Engineer: The target is a DUF2513 domain-containing protein from Hyphomicrobiales: MKRDMDLIRLLLLEIEEKHDGTGRAVNVQVDGRPRDEVTEHLFMLAEAGLIEGRDASHLQGRNFLVLRMTWNGHEFLDGIRDPKIWAETKEGAKKVGAFSLDVFSAIAKGIVKKKIADLSGVEIDL

The starting binder is an antibody Fv: VH: EVQLVESGGGLVQPGGSLRLSCAASGFTIRKRAMHWVRQAPGKGLEWVGWIQSKYEYTNYADSVKGRFTISADTSKNTAYLQMNSLRAEDTAVYYCARFPALNYDDDDPDANVAYWGQGTLVTVSS VL: DIQMTQSPSSLSASVGDRVTITCRASQDVSSYLAWYQQKPGKAPKLLIYSADNLQSGVPSRFSGSGSGTDFTLTISSLQPEDFATYYCQQESSTPPTFGQGTKVEIK

Predicted starting complex, target first:
């Protein structure tokens, strides 16, 4: 199963919406995406340190319950939250031929930095 | 009672534009992916694209990418298909649809039910 | 894109016949396969979701089987209202693609 970066973004958005601060572990779903695809991406997000949660696999299959998004998860999501920045970030990753989280984050930060410079006339380091 | 009603079809010249509407009732389109599927006369079904309005996320078939735009107005519970640069091969009956959830429904018994509108005919001809 | 190939493209059958339609995916789609029935001038009607789950209100003479790449729709005893075109659709990956259809005609 290939890592789908669109699904990664959708999962982080859904986790942010569902998280209520109670410390309760929750199931996370994205409509129109298969359960096994979602579950595997949740395990990948946890491995990458973007979320915390619990392996709740059973006889009928793998399952992952989400406790929270980590600081790094929030930082990544905030860089790609905007659909226009996300579309541009994906285009940049295709041109570079690299699809790592670090590459996506660097491209997204570069896009934001350029937009800030264009609006204010001041270059900043992100 | 779930219902999908398409409207806005008609006759249009090549290169023209047309906007289709899909008015939904009985569920909230913000919570479900909304699909557009077309069928040329005497031909099979072809997926056109979808919107997950919760995430402002769209995806399109290659045959329409760059020419068609899917949007939604969640306050009107209505999805839209904006078709630009129309070609003769775009002649079809256009359906909007809600597909089965693909995730097991433990909180909505209706989630695995598919709903389709009756379709609206678009004819692209000189 | 995952290509869905149906077999046969058309068939002729009599009322009471057992009818079998197959669908093959170009890649593993697990069990994320739907079967639709369509009559002329009507929207498609879902028969089977997730390969073998009968939709509410669909007669029990319809059944689905298979997983991975090979799937079958069976009509155990064909009825007059079953003469239609049948489509498989995978929902494992985007774009969710349809087979080319199988037309079931009266003999």

Where do they meet?

Analyst: Every structure and binding change here is a computational prediction, not an observation. H: and L: mark the binder's heavy and light chains, and target residues have no prefix. Numbering is sequential along each chain.

The site includes a helix bearing D6, L10, L13, E14 and E17, and a loop from Q29 to P34 that leads into R35 and D36. On the helix, H:Y55 and H:Y57 rest against leucines, while H:R30 and H:K54 form salt bridges with glutamates. H:R32, H:W50, H:Q52, H:L102 and H:N103 engage the loop, and L:Y32 covers its far end.

Engineer: True or false: the variant with H:Y57->F and L:S92->H binds less tightly than the starting design.

Analyst: True, it is predicted to bind less tightly. Phenylalanine lacks tyrosine's hydroxyl but still lies against D6 and L10, and the histidine in CDR-L3 only grazes P34, as serine does. These contacts don't explain the loss.

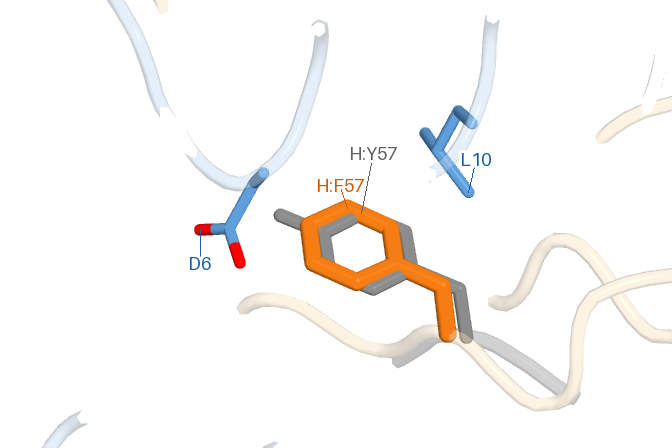
H:Y57->F beside target D6 and L10, with the old side chain gray, the new one orange and target residues blue. Here and below, any dashes link polar atoms that lie close in one sampled model; some don't hold up in repeat predictions, and the text doesn't count them.

Engineer: Do H:A101->G and H:N103->Q make a better or a worse binder?

Analyst: A far worse one in the prediction, with no reliable placement on the target. In the starting CDR-H3, H:A101 brushes D31 and G32, while H:N103 rests on Q29 and hydrogen-bonds to the backbone of V30 and R33. Glutamine may be too long for those bonds, or glycine may loosen the binder's loop.

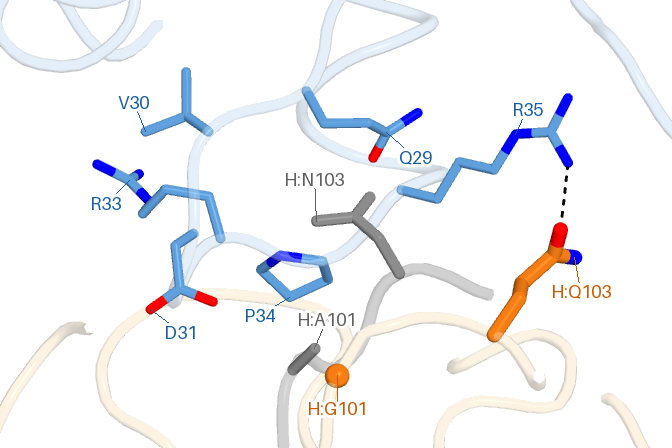
H:N103->Q and H:A101->G with target Q29, V30, D31 and R33 to R35.

Engineer: Do H:Y55->M and H:L102->Q give better affinity than the running best has?

Analyst: No, much poorer predicted affinity, and no trustworthy complex. H:Y55 lies across L10, L13 and E14 and hydrogen-bonds to E14, while H:L102 covers G32. Methionine offers neither ring nor hydroxyl, and glutamine makes a nonpolar contact polar, so either could be responsible.

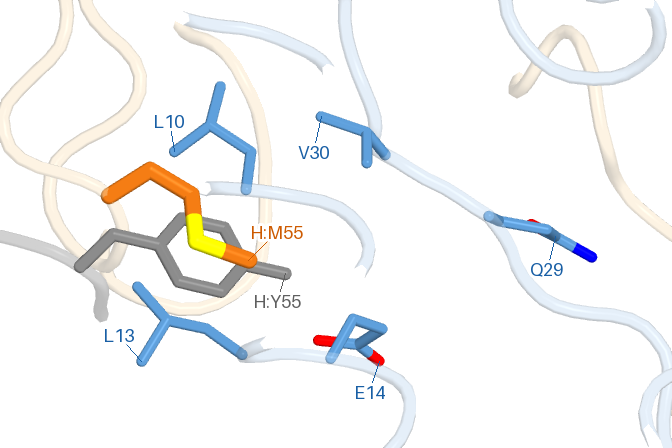
H:Y55->M among target L10, L13, E14, Q29 and V30.

Engineer: Does H:Y55->E alone reduce the binder's hold on the target?

Analyst: Yes, the computed hold is greatly reduced, and the binding position becomes uncertain. This isolates H:Y55 in CDR-H2 as important. Glutamate probably covers the leucines poorly, and it would put a negative charge beside E14.

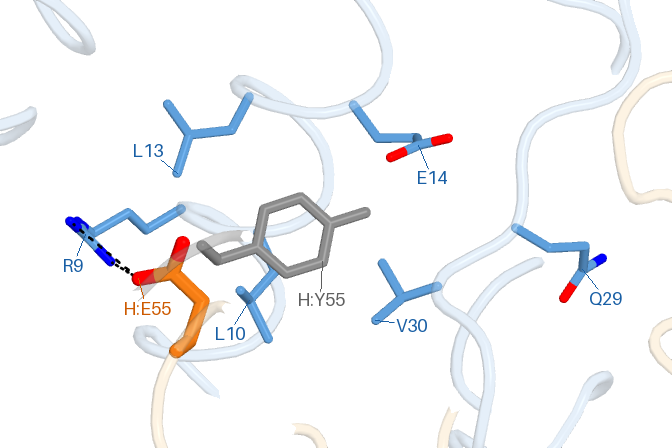
H:Y55->E near target R9, L10, L13 and E14.

Engineer: True or false: combining H:R32->D with H:Y55->D weakens binding relative to the running best.

Analyst: True, predicted binding is far weaker, with no dependable structure. H:R32 in CDR-H1 normally forms a salt bridge with D31. The new aspartates would face D31 and E14, plausibly replacing attraction with repulsion. The starting design remains the running best.

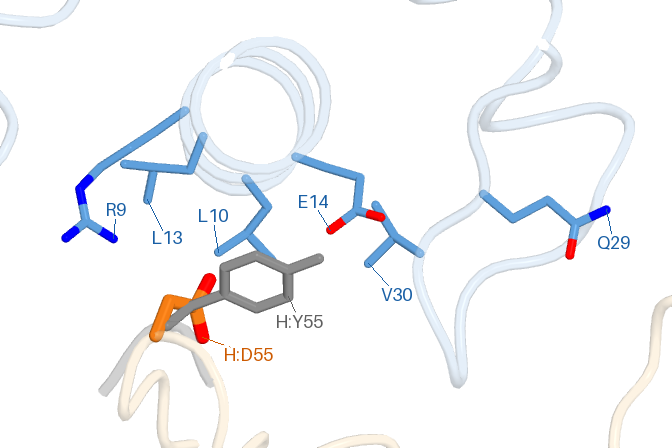
H:Y55->D laid onto the earlier design's pose, near target L10, L13 and E14.

Engineer: Is the binder better or worse with L:Q55->E and L:E91->R?

Analyst: Far better, as modelled, and both changes carry forward into the running best. Position L:55 in CDR-L2 makes no lasting target contact before or after. In CDR-L3, L:E91 skims P34, and arginine skims G32 as well. Such light contacts don't explain the gain. Reversing a negative charge near an acidic site may help, but neither change is tested alone.

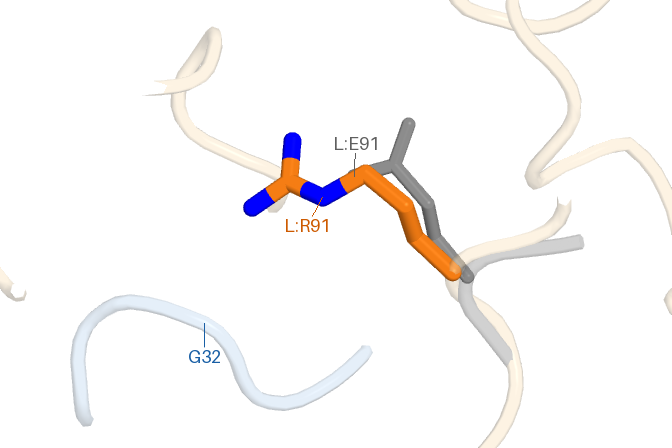
L:E91->R beside target G32.

Engineer: Does H:Q52->L improve affinity over that new running best?

Analyst: Yes, predicted affinity improves, and the change is kept. Glutamine in CDR-H2 hydrogen-bonds to the backbone of D31, whereas leucine sits against that residue. A nonpolar side chain may fit this spot more snugly and be easier to withdraw from water, outweighing the lost bond.

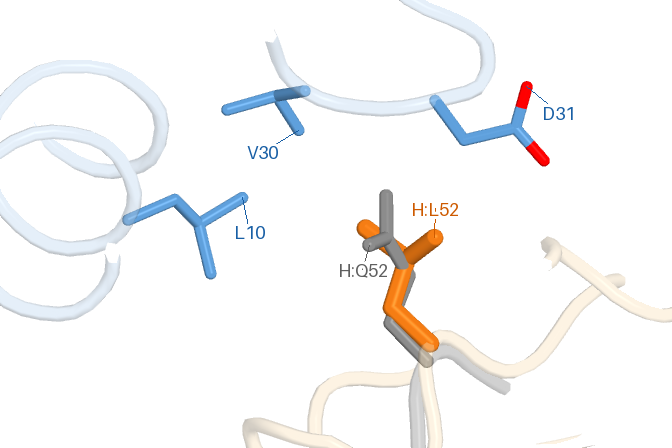
H:Q52->L with target L10, V30 and D31.

Engineer: Do H:Y57->N and L:Y32->R loosen the hold?

Analyst: Yes, the modelled hold is weaker. In the running best, H:Y57 contacts D6 and L10 and now hydrogen-bonds to D6; asparagine keeps only L10. L:Y32 in CDR-L1 lies on P34 and D36, bonding to the D36 side chain and the backbone of R35 and D36. Arginine keeps P34 and gains a salt bridge with D36, but the backbone bonds disappear, as does the contact of H:L52 with D31. The new charge pair apparently cannot offset the combined losses.

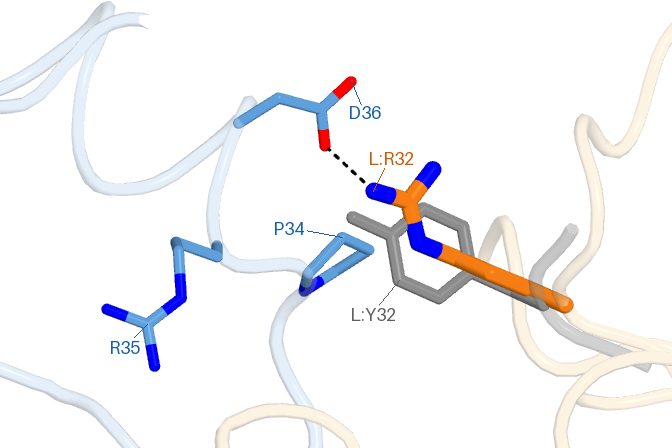
L:Y32->R beside target P34, R35 and D36.

Engineer: True or false: the variant with H:Y57->L and H:N103->D binds less tightly than the running best.

Analyst: True, by a wide predicted margin, and it finds no convincing position. In the running best, H:N103 touches Q29 and R35 and bonds to the backbone of R33 and R35. Aspartate has a similar shape, but its side chain cannot donate hydrogen bonds. That may matter, though leucine also removes the ring at H:57.

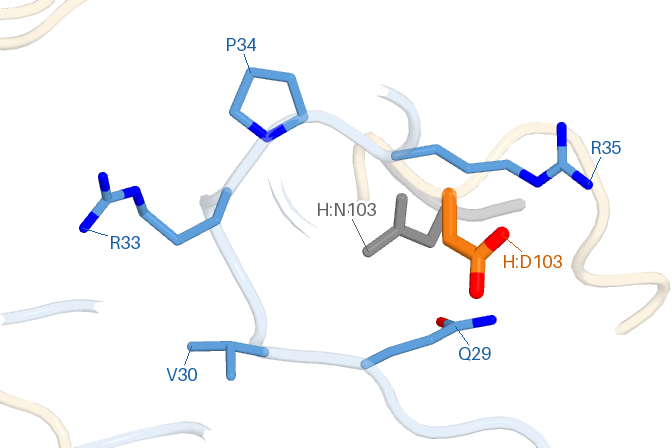
H:N103->D superimposed on the earlier design's pose, with target Q29, R33 and R35.

Engineer: Do H:L52->K and L:S92->F turn it into a better or a worse binder?

Analyst: A much worse binder is expected, and its placement is unresolved. Lysine would bring charge where leucine nestles against D31, and burying that charge may be costly even near an acid. Phenylalanine could also crowd the spot where L:S92 brushes P34.

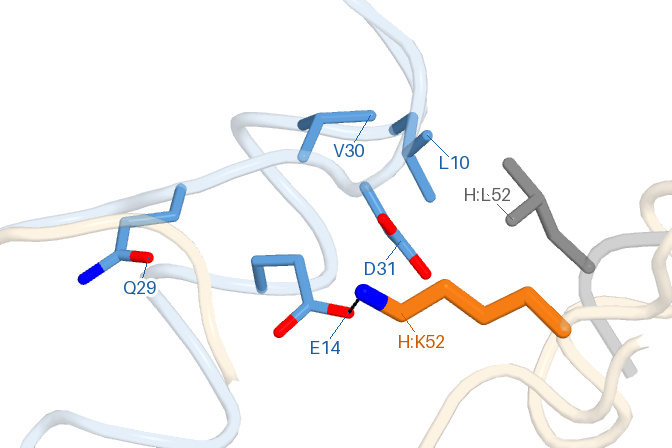
H:L52->K with target L10, E14 and Q29 to D31.

Engineer: Do H:Y55->E and H:Y57->V yield better affinity?

Analyst: No, computed affinity is far poorer. The binder sits differently, with the glutamate pairing with K95 and the valine against G110. Removing both tyrosines probably costs it the anchorage around L10, and a salt bridge elsewhere is no sign of improvement.

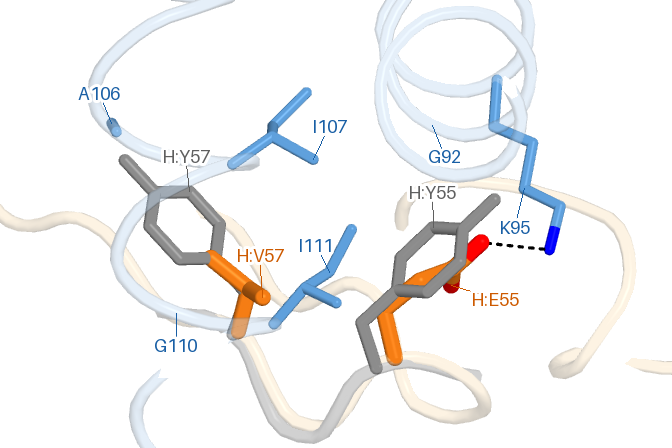
H:Y55->E and H:Y57->V near target K95 and G110, with the old binder laid onto the new pose.

Engineer: Is the hold reduced by H:N103->D together with L:Y32->F?

Analyst: Yes, the predicted hold drops sharply. Aspartate retains only contact with R35, and phenylalanine only with P34. The hydrogen bonds at both positions vanish, the binder shifts, and H:L52 leaves D31. Both changes roughly preserve shape, which suggests that the polar groups matter, although their shares can't be separated.

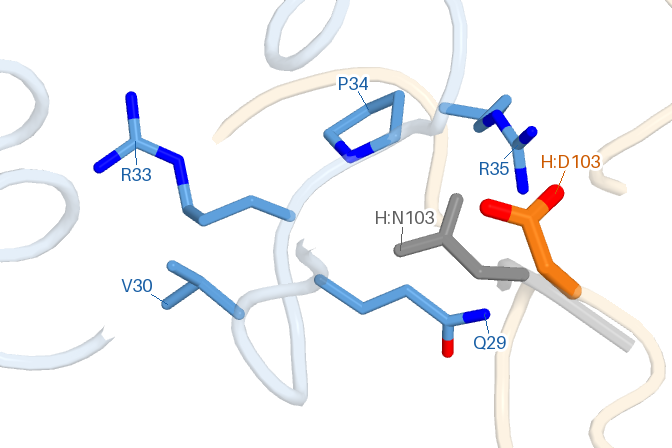
H:N103->D beside target Q29, V30 and R33 to R35.

Engineer: True or false: the H:Y57->H variant binds less tightly than the running best.

Analyst: False; predicted binding is roughly equal, and the running best keeps tyrosine. Histidine still rests against D6 and L10 but drops the hydrogen bond to D6. That bond therefore seems dispensable when this polar ring supplies the packing.

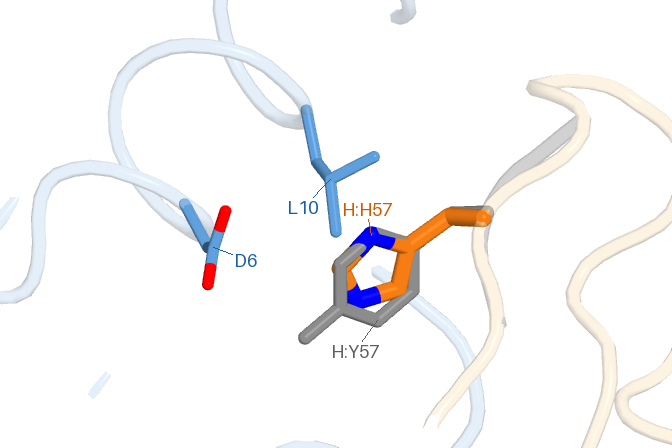
H:Y57->H against target D6 and L10.

Engineer: Does H:N103->R make the binder better or worse?

Analyst: Far worse, according to the prediction. Arginine still reaches Q29, but it loses the packing with R35 and the backbone bonds to R33 and R35, and the binder moves. With no accompanying change, this points to a need for a short amide that fits closely against the target's backbone.

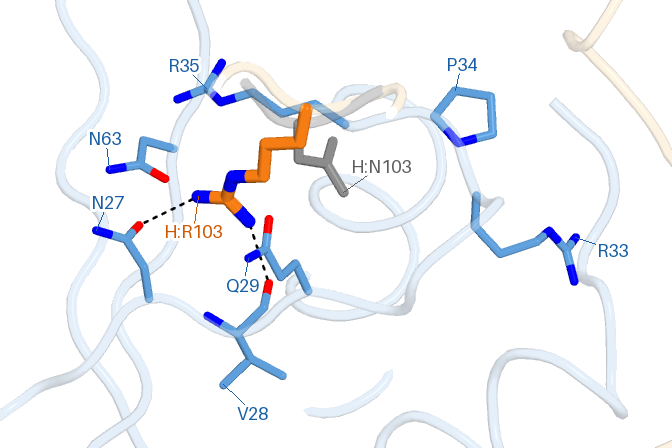
H:N103->R among target N27 to Q29, R33 to R35 and N63.

Engineer: Is affinity better with H:K54->R and L:Y32->L?

Analyst: No, modelled affinity is much poorer, with no credible bound arrangement. H:K54 forms salt bridges with E14 and E17, and arginine preserves the charge but alters its geometry. Leucine cannot reproduce the side-chain hydrogen bonds of L:Y32 to R35 and D36. Either change may contribute.

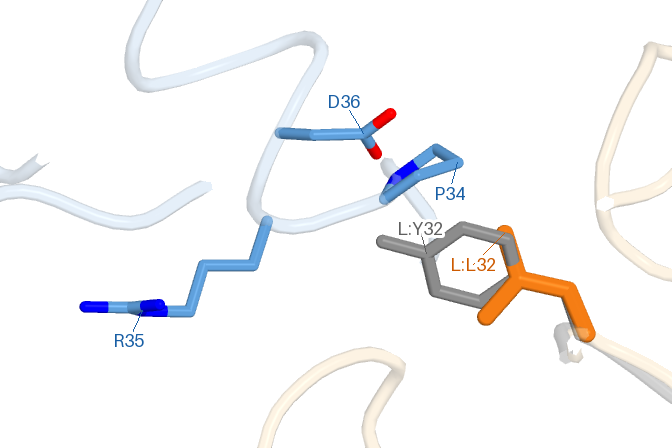
L:Y32->L placed on the earlier design's pose, beside target P34, R35 and D36.

Engineer: Do H:R32->S and H:Y55->F weaken the hold?

Analyst: Yes, the expected hold is far weaker, and where the binder sits is unclear. Serine cannot form the salt bridge with D31, and phenylalanine lacks the hydroxyl that bonds to E14. Keeping the ring is insufficient in this pair, but the hydroxyl's own worth remains unknown.

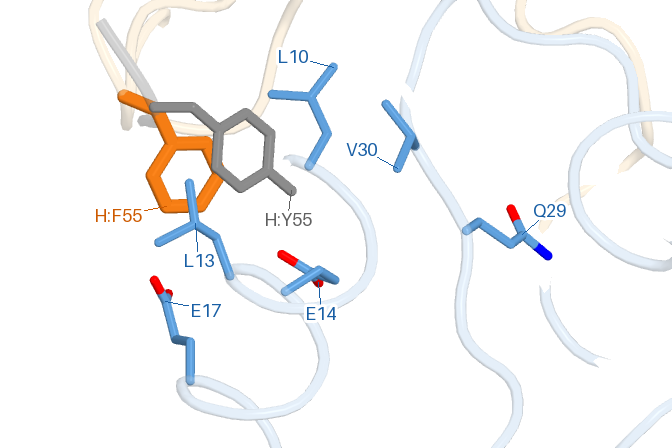
H:Y55->F overlaid on the earlier design's pose, with target L10, L13, E14 and E17.

Engineer: Which design is best overall?

Analyst: The one carrying H:Q52->L, L:Q55->E and L:E91->R, predicted with a confident interface to bind far better than the start: VH: EVQLVESGGGLVQPGGSLRLSCAASGFTIRKRAMHWVRQAPGKGLEWVGWILSKYEYTNYADSVKGRFTISADTSKNTAYLQMNSLRAEDTAVYYCARFPALNYDDDDPDANVAYWGQGTLVTVSS VL: DIQMTQSPSSLSASVGDRVTITCRASQDVSSYLAWYQQKPGKAPKLLIYSADNLESGVPSRFSGSGSGTDFTLTISSLQPEDFATYYCQQRSSTPPTFGQGTKVEIK

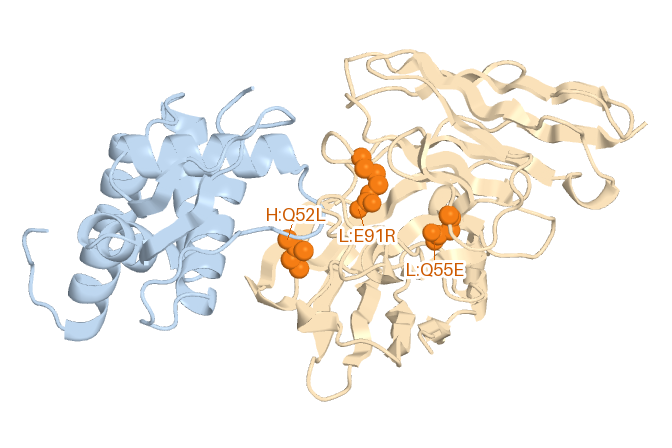
The whole final complex, target pale blue and binder pale orange, with H:Q52->L, L:Q55->E and L:E91->R as orange spheres.

Engineer: What does this target want from a binder?

Analyst: The predictions favor tyrosine at H:55, covering L10 and L13 while bonding to E14, asparagine at H:103 against the backbone of R33 and R35, and nonpolar leucine at H:52 beside D31. Single changes support each of these. At H:57, tyrosine and histidine serve about equally.

Paired changes give less certain support for tyrosine at L:32 over P34 and D36, for H:R32 and H:K54 facing the target's acids, and for L:R91 together with L:E55. H:R30, H:A33 and H:W50 also contact the target but are never varied.

The predictions argue against an acid at H:55, a long charged side chain at H:103, and combinations that strip hydrogen-bond donors from the binder where it meets R33 to D36.